Nanobody replacements at the ClpS interface

The starting design is a 114-residue nanobody that sits against a helix and the neighboring strand and loops of Gloeobacter ClpS, the ATP-dependent Clp protease adapter protein.

Target sequence: MSTETLERKSVQRKPMPLYKVLLHNDDHTPMNYVIEVLMKTIPKMQPSKARKIMLEAHNGGVAVVIVCALEHAEFYSESLNRHNLTSTYEPDC

Starting nanobody: QVQLQESGGGLVQAGGSLRLSCAASGSDLSDYAVGWYRQAPGKQREFVAISNDEYAYYAGSVKGRFTISRDNAKNTVYLQMNSLEPEDTAVYYCNVLEGEEEYWGQGTQVTVSA

Folding the sequences together gives this model.
């Protein structure tokens, strides 16, 4: 029973065109602040995942924060940059 | 599993206003960025607006005319559409991201007559 709501059709598609949101290393940003911003910005971001992402960026120069549709990726990247982190987004080929 | 339902569409004359609602169940919208998209006949779906509790971002074609807002107590996001033009005619959809998947509502028709 997929839906009991009106006869309107629901469109769900997976996969869809996806983009990676990237966090770039910044040696001057405290690690706990990076974790706090990730948790504030990314829906349902868990502390352990935020720490993993922060460490991946620190150790490898860049980490994938989330993979999502273009407009969400733009929104999250802009939000991270507004909090003084360095973020970009690119197609998830 | 989040489920979304749009409402508030209809027929309106150019220059008029409508307010769309995106009601959610199965998850708390305060935890999400909620996007609005639209699709006119024969065209691809296009972005309209996205917001979280902190700020909102709008497509250039609707900036200044459309406003997104939230009522977290009702688990509902609104799209206030002012100064409507015939070019705004479309089915309007809301979506959320859960994990790496997007979930969409069924859409609500907005028709703007000259």
């Amino acid at each position: 029973m997929s839906t009991e709501t009106l006869e309107r059709k629901s469109v769900q598609r997976k996969p869809m065109p996806l983009y990676k949101v990237l966090l770039h290393n910044d040696d001057h940003t405290p690690m706990n602040y990076v974790i706090e911003v990730l948790m504030k910005t990314i829906p349902k971001m868990q502390p352990s995942k935020a720490r993993k992402i922060m460490l991946e960026a620190h150790n490898g120069g860049v980490a994938v924060v989330i993979v999502c549709a273009l407009e969400h990726a733009e929104f999250y990247s802009e939000s991270l940059n507004r909090h003084n982190l360095t973020s970009t987004y690119e197609p998830d080929c | 599993q989040v489920q979304l339902q749009e409402s508030g569409g209809g027929l309106v004359q150019a220059g008029g206003s409508l307010r769309l609602s995106c009601a959610a169940s199965g998850s708390d919208l305060s935890d999400y960025a909620v996007g609005w998209y639209r699709q006119a006949p024969g065209k691809q779906r296009e972005f309209v607006a996205i917001s979280n509790d902190e700020y909102a971002y709008y497509a250039g074609s609707v900036k200044g005319r459309f406003t997104i807002s939230r009522d977290n107590a009702k688990n509902t996001v609104y799209l206030q559409m002012n100064s409507l033009e015939p070019e705004d005619t479309a089915v309007y959809y809301c979506n959320v991201l859960e994990g790496e998947e997007e979930y969409w509502g069924q859409g609500t028709q907005v028709t703007v007559s000259a």

Numbering is sequential along each chain, not by antibody convention. CDR2 gathers around target Phe75, CDR3 reaches target His72 and the strand at Val67 and Cys68, CDR1 meets target Lys44, and the framework touches target Glu71. All structures and binding changes here are computed, not measured. Each mutant is built on and compared with the parent sequence, the best design so far.

1. Glu54Arg replaces a CDR2 residue that hydrogen-bonds to target His83. In silico, it should lower affinity. No reliable pose emerges, but reversing the charge near target Lys40 may cause repulsion.

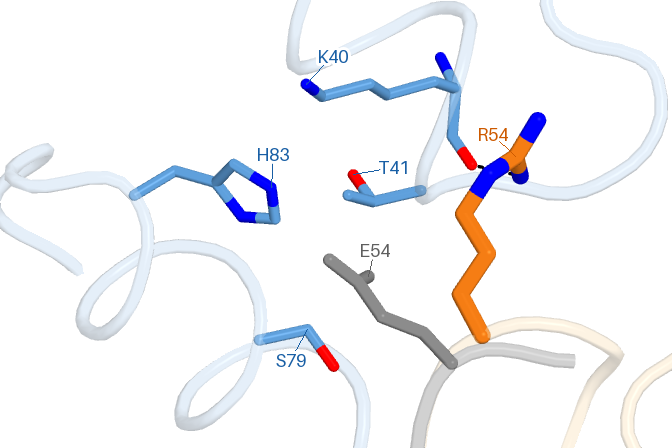
Glu54Arg near target Lys40 and His83, with the old side chain gray, the new one orange and target residues blue. In every panel, a dashed line is a polar contact in that particular model; the text goes by what most predictions agree on, which may be fewer bonds.

2. Ile50Phe enlarges a CDR2 residue resting on target His72 and Phe75. The predicted verdict is reduced binding. The mutant cannot be placed with confidence; perhaps the ring is too bulky.

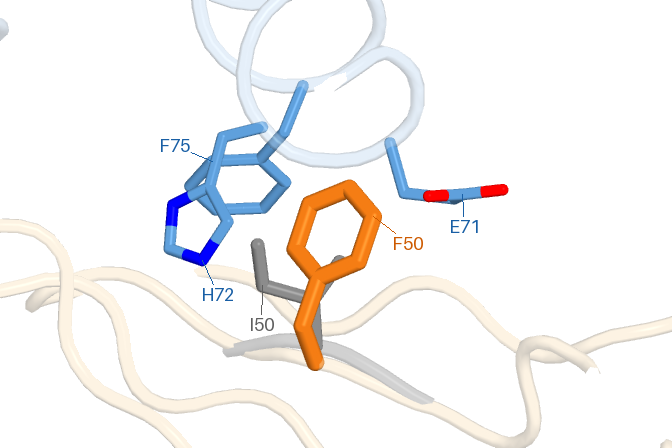
Ile50Phe laid onto the parent's pose, beside target Glu71, His72 and Phe75.

3. Tyr57Arg+Glu102Met changes residues touching target Phe75 and Ala69, respectively. The pair is predicted to favor complex formation and is carried forward. In a shifted pose, Arg57 keeps the Phe75 contact and forms salt bridges with target Glu74 and Glu78, while Met102 meets target His72. Charge pairing plausibly helps, though neither replacement is tested alone.

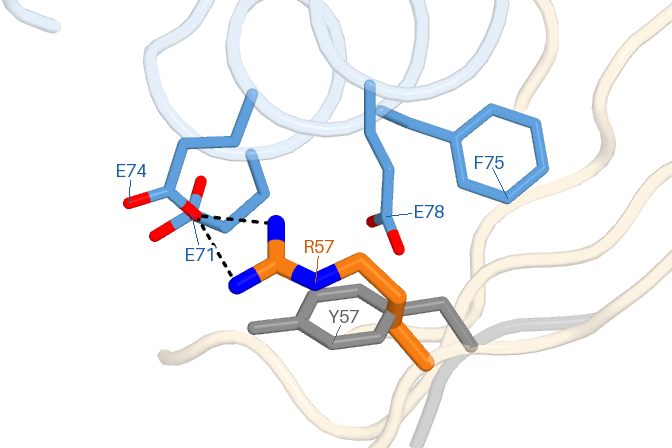
Tyr57Arg with target Glu74, Phe75 and Glu78.

4. Glu100Ile alters a CDR3 residue that now has no steady target contact. Computed binding deteriorates versus the parent sequence. Ile100 only grazes target Val67, probably too little to offset binder Met102 leaving target His72.

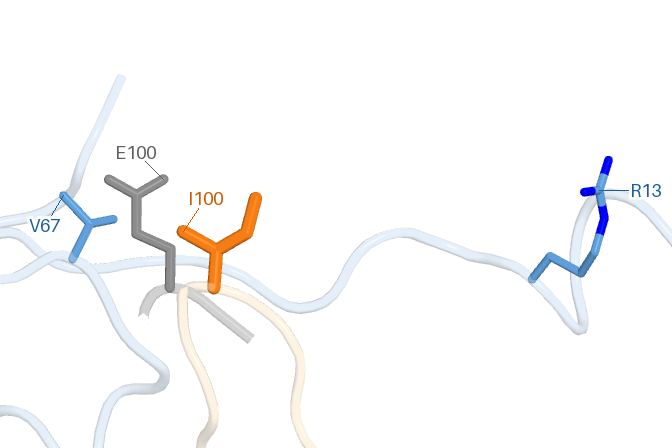
Glu100Ile near target Arg13 and Val67.

5. Glu100Trp puts a large aromatic at the same unengaged position. It weakens predicted binding. Trp100 reaches target Leu18 and Val67, but the pose moves, separating binder Tyr32 from target Lys44 and binder Leu97 from target Ile66 and Tyr76. These losses may outweigh the gains.

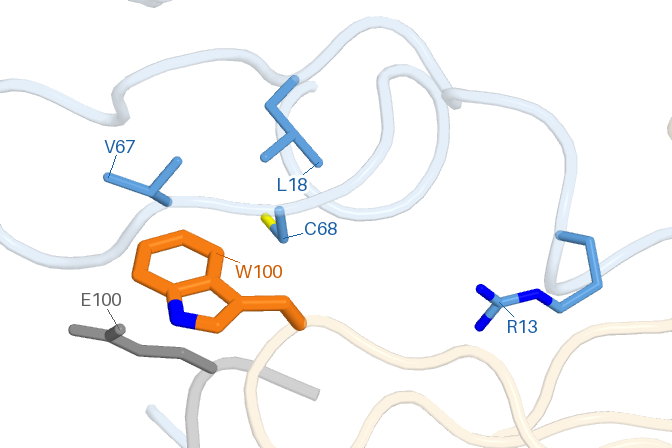
Glu100Trp with target Leu18, Val67 and Cys68.

6. Asp31Val changes a CDR1 residue that now only brushes target Pro43. In silico, it should leave affinity about the same. Val31 skims target Pro43 and Lys44, suggesting a peripheral position, and is not kept.

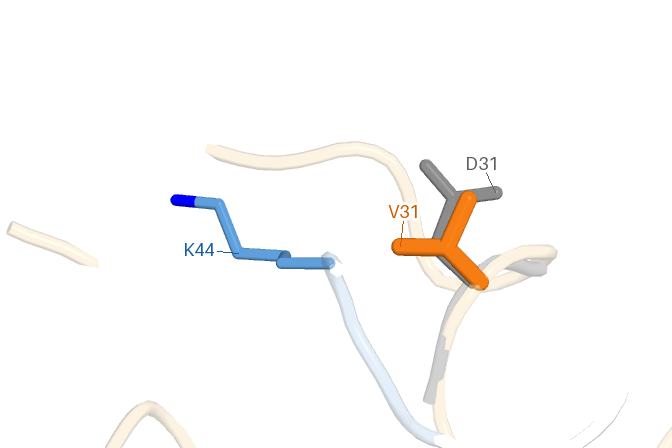
Asp31Val near target Lys44.

7. Ile50Val shortens the side chain lying against target His72 and Phe75. The computed verdict is reduced binding. Val50 retains only Phe75, the pose shifts, and binder Asn95 loses its hydrogen bond to target His72. Isoleucine's extra carbon seems to help seat this region.

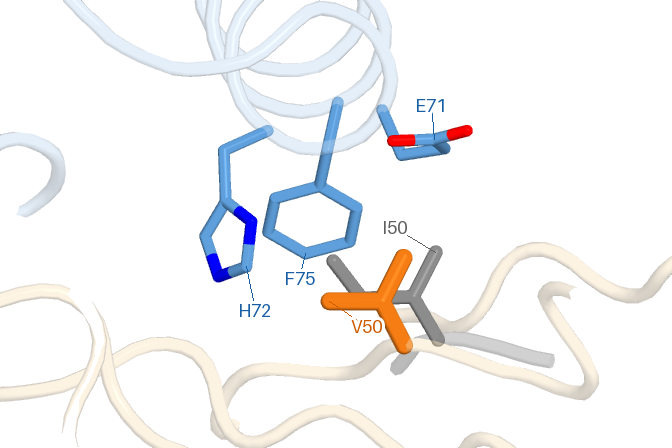
Ile50Val beside target Glu71, His72 and Phe75.

8. Leu97Ala trims a CDR3 residue contacting target Ile66, Cys68 and Tyr76. It is expected to favor complex formation and joins the parent sequence. Ala97 makes only light contact, but binder Asn95, Glu100 and Met102 gain packing against target His72, Val67 and Cys68, respectively. Removing bulk may let the loop settle closer.

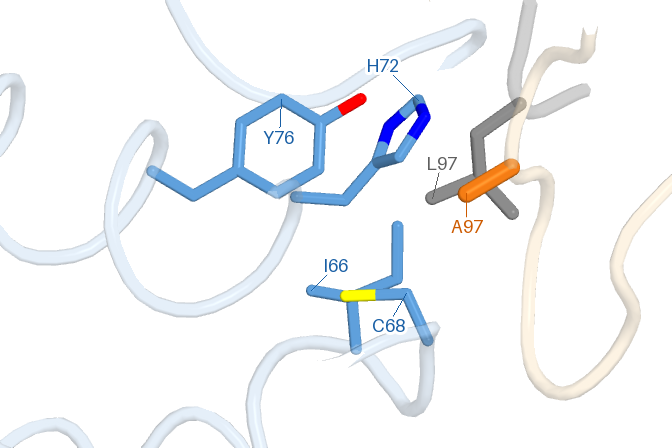
Leu97Ala among target Ile66, Cys68, His72 and Tyr76.

9. Tyr32Leu removes a CDR1 ring lying on target Pro43 and Lys44. Modelled binding deteriorates sharply. Leu32 touches both, yet the packing just gained by binder Asn95 and Glu100 disappears. The ring may help support CDR3.

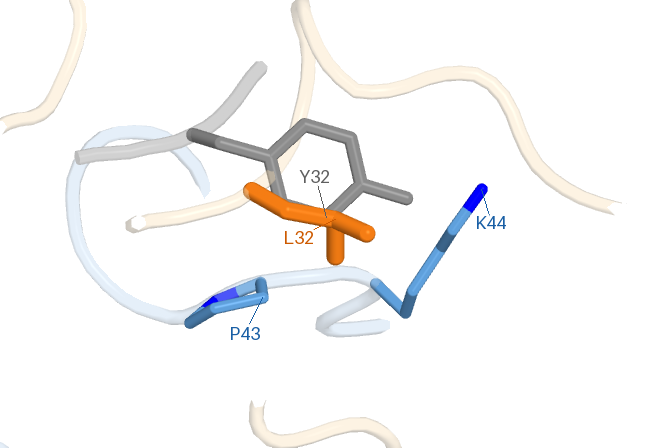
Tyr32Leu beside target Pro43 and Lys44.

10. Asn95His+Glu100Tyr replaces the hydrogen-bond partner of target His72 and a residue touching target Val67. The pair greatly weakens predicted binding. Both new residues keep those neighbors, but the hydrogen bond from position 95 is lost, as is binder Met102's contact with His72. Those losses may outweigh new hydrogen bonds elsewhere, though the two replacements' effects cannot be separated.

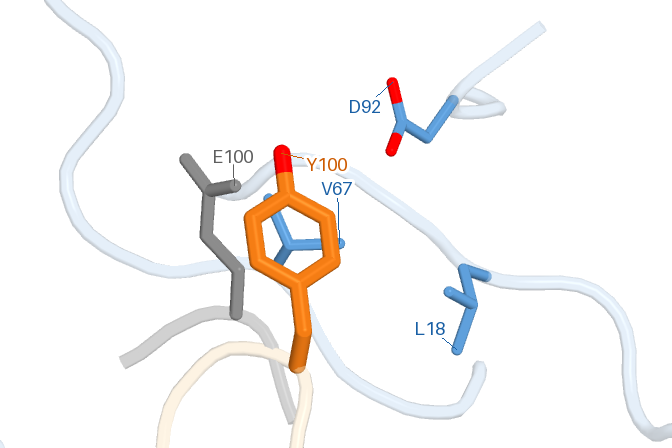
Glu100Tyr near target Leu18, Val67 and Asp92.

11. Glu100Ile returns, now in a parent sequence where Glu100 touches target Val67. In silico, it should raise affinity, and it is kept. The pose shifts and Ile100 lies against target Leu18 and Val67, a nonpolar match. Only Leu97Ala distinguishes this from mutant 4, so the smaller neighbor probably lets isoleucine reach the patch.

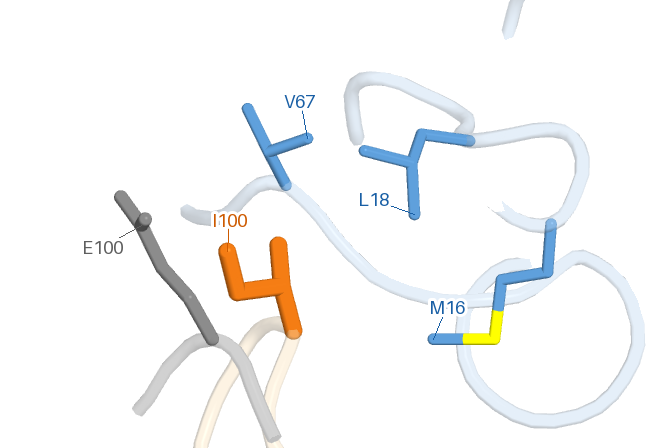
Glu100Ile near target Met16, Leu18 and Val67, with the old binder laid onto the new pose.

12. Asp31Glu lengthens a side chain that scarcely reaches target Pro43. The predicted verdict is essentially unchanged binding, and the parent sequence stays. Glu31 remains at the fringe of target Pro43 and Lys44, which may be why length matters little.

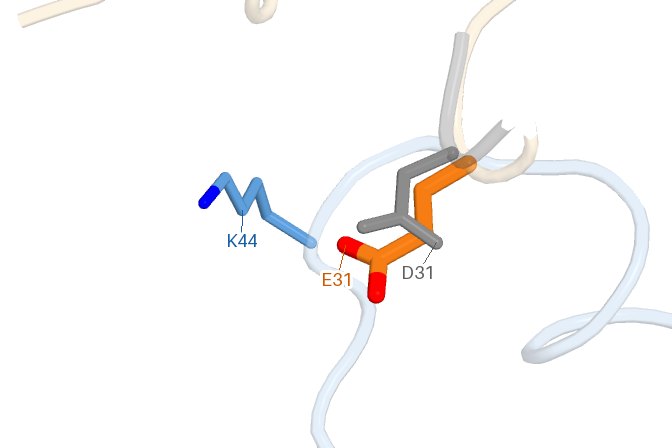
Asp31Glu near target Lys44.

13. Asn52Thr changes a CDR2 residue set against target Phe75. It is predicted to strongly disfavor complex formation. Thr52 keeps that contact, but the pose moves and binder Ile100 leaves target Val67. Branching close to the backbone may fit poorly here.

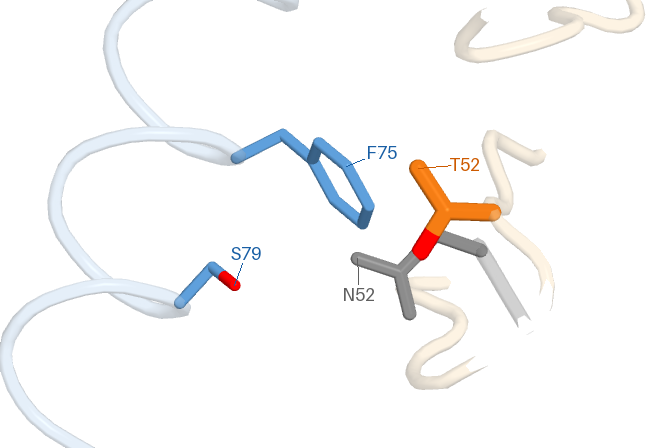
Asn52Thr beside target Phe75 and Ser79.

14. Glu54Ile replaces the hydrogen-bond partner of target His83 with a nonpolar residue. Computed binding falls below that of the parent sequence. Ile54 touches target Lys40 and His83 without the hydrogen bond. Together with Glu54Arg, this suggests that the site prefers an acid.

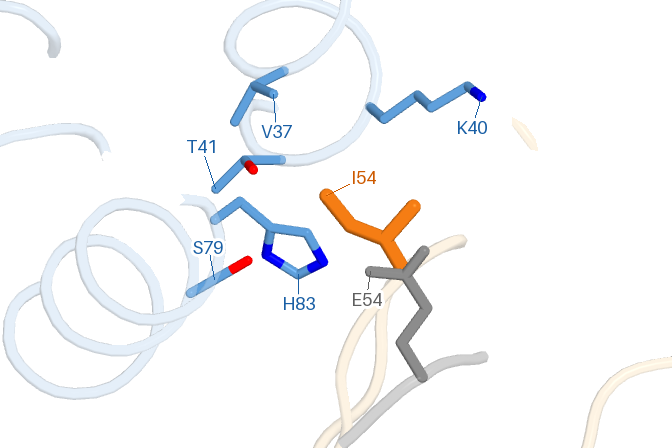
Glu54Ile with target Lys40, Ser79 and His83.

15. Ile50Phe+Ser51Thr changes the residue on target His72 and Phe75 and a neighbor that hardly meets Phe75. The pair greatly weakens predicted binding. There is no dependable pose to explain this, though crowding by Phe50 would agree with mutant 2.

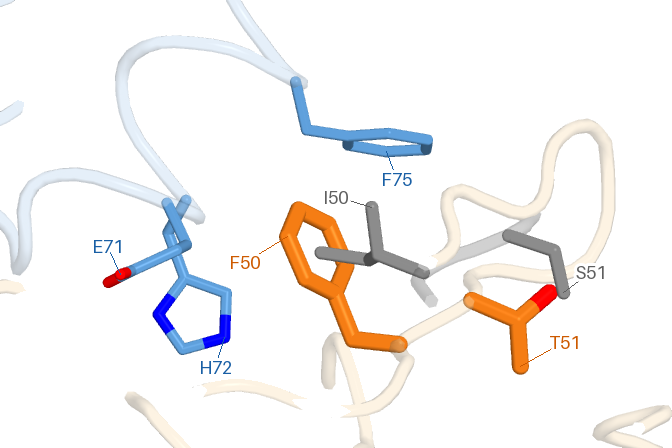
Ile50Phe+Ser51Thr near target Glu71, His72 and Phe75.

16. Ala33Pro alters a CDR1 residue touching target Phe75. In silico, it should raise affinity, and it is carried forward. In a shifted pose, Pro33 contacts target Pro43, Phe75 and Tyr76. Its compact ring probably fills this nonpolar space and may stiffen the loop.

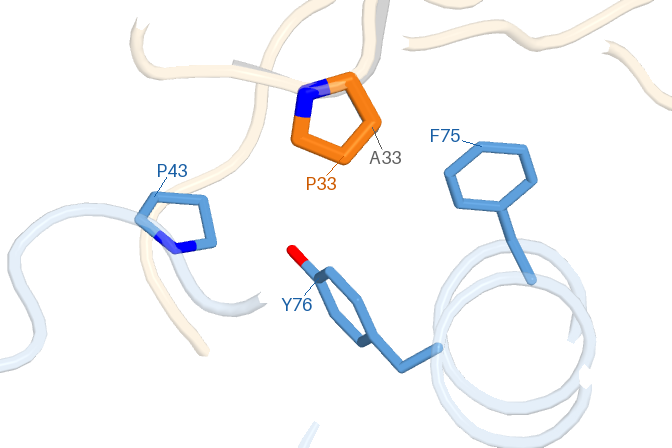
Ala33Pro among target Pro43, Phe75 and Tyr76.

17. Tyr55Phe removes the hydroxyl from a CDR2 residue that hydrogen-bonds to the target backbone at Phe75 and Ser79 and lies along target Phe75, Glu78, Ser79 and Arg82. The computed verdict is improved binding, and the replacement is kept. The pose shifts, with Phe55 preserving the packing. The hydroxyl may have cost more to bury than its bonds repaid.

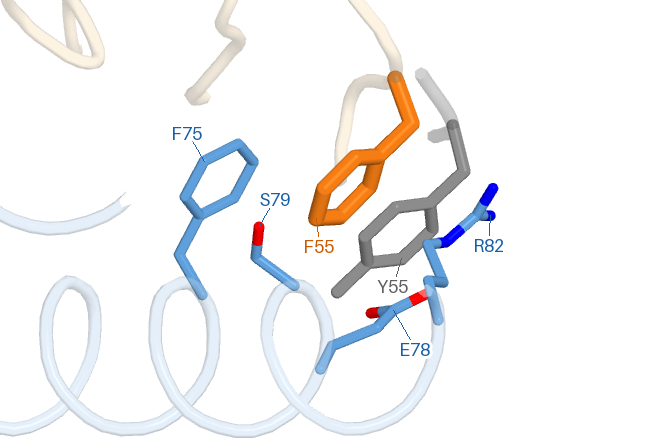
Tyr55Phe against target Phe75, Glu78, Ser79 and Arg82.

18. Tyr32Phe removes the hydroxyl from the ring on target Pro43. It is expected to leave complex formation largely unaffected and is not adopted. Phe32 touches target Pro43 and Lys44. Given Tyr32Leu, the aromatic ring appears to be what counts.

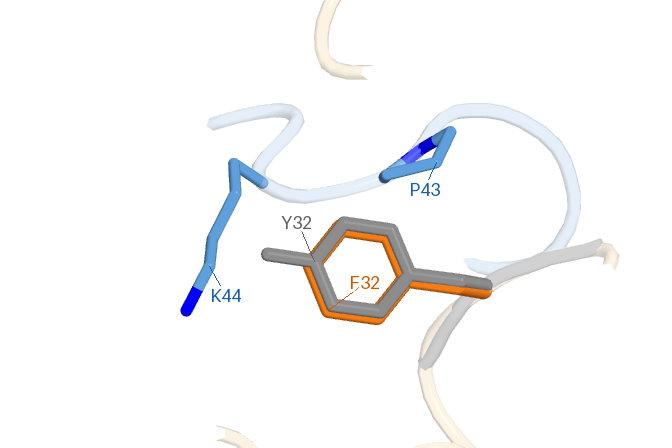
Tyr32Phe beside target Pro43 and Lys44.

19. Asn52Tyr enlarges a residue contacting target Phe75. Modelled binding deteriorates sharply versus the parent sequence. Tyr52 additionally reaches target Thr41, Ile42 and Pro43, but the pose shifts and binder Pro33 loses target Phe75 and Tyr76. The added bulk seems to displace more useful packing.

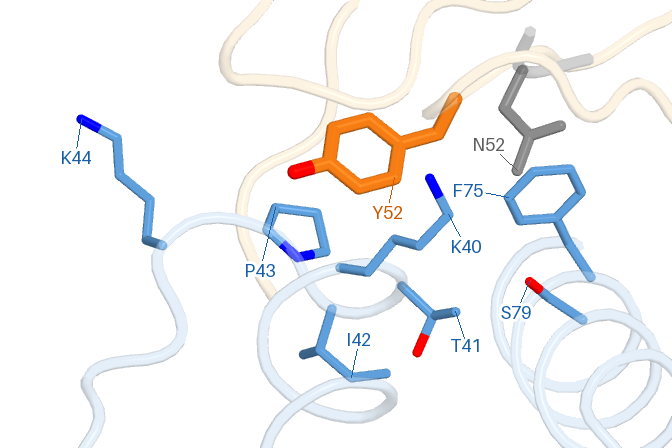
Asn52Tyr among target Thr41, Ile42, Pro43 and Phe75.

The best design overall is mutant 17, carrying Ala33Pro+Tyr55Phe+Tyr57Arg+Leu97Ala+Glu100Ile+Glu102Met. It is predicted to bind far better than the starting design, and its interface is modelled with confidence.

Final sequence: QVQLQESGGGLVQAGGSLRLSCAASGSDLSDYPVGWYRQAPGKQREFVAISNDEFARYAGSVKGRFTISRDNAKNTVYLQMNSLEPEDTAVYYCNVAEGIEMYWGQGTQVTVSA

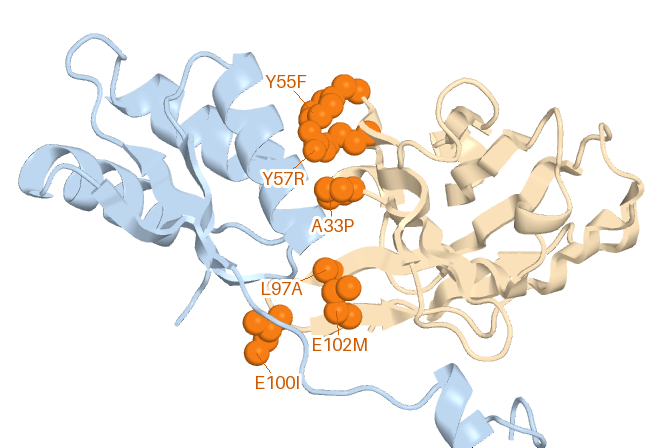
The final complex, with the target pale blue, the binder pale orange and side chains that differ from the start as orange spheres.

The predictions favor a binder that surrounds target Phe75 with closely fitted side chains: proline at 33, isoleucine at 50, asparagine at 52 and phenylalanine at 55. Polar partners border this core. Binder Arg57 pairs with target Glu74 and Glu78, binder Glu54 with target Lys40 and His83, and binder Asn95 with target His72. Binder Met102 also touches that histidine, although its benefit and that of Arg57 are seen only together. A small residue at binder position 97 is favored, and with it an isoleucine at 100 for target Leu18 and Val67. Binder position 32 prefers an aromatic ring against target Pro43, while 31 tolerates both replacements tried.

The predictions argue against enlarging or shortening binder Ile50, putting threonine or tyrosine at 52, and removing the acid at 54 or the ring at 32. They also disfavor large side chains that gain contacts of their own while pulling their neighbors off the target.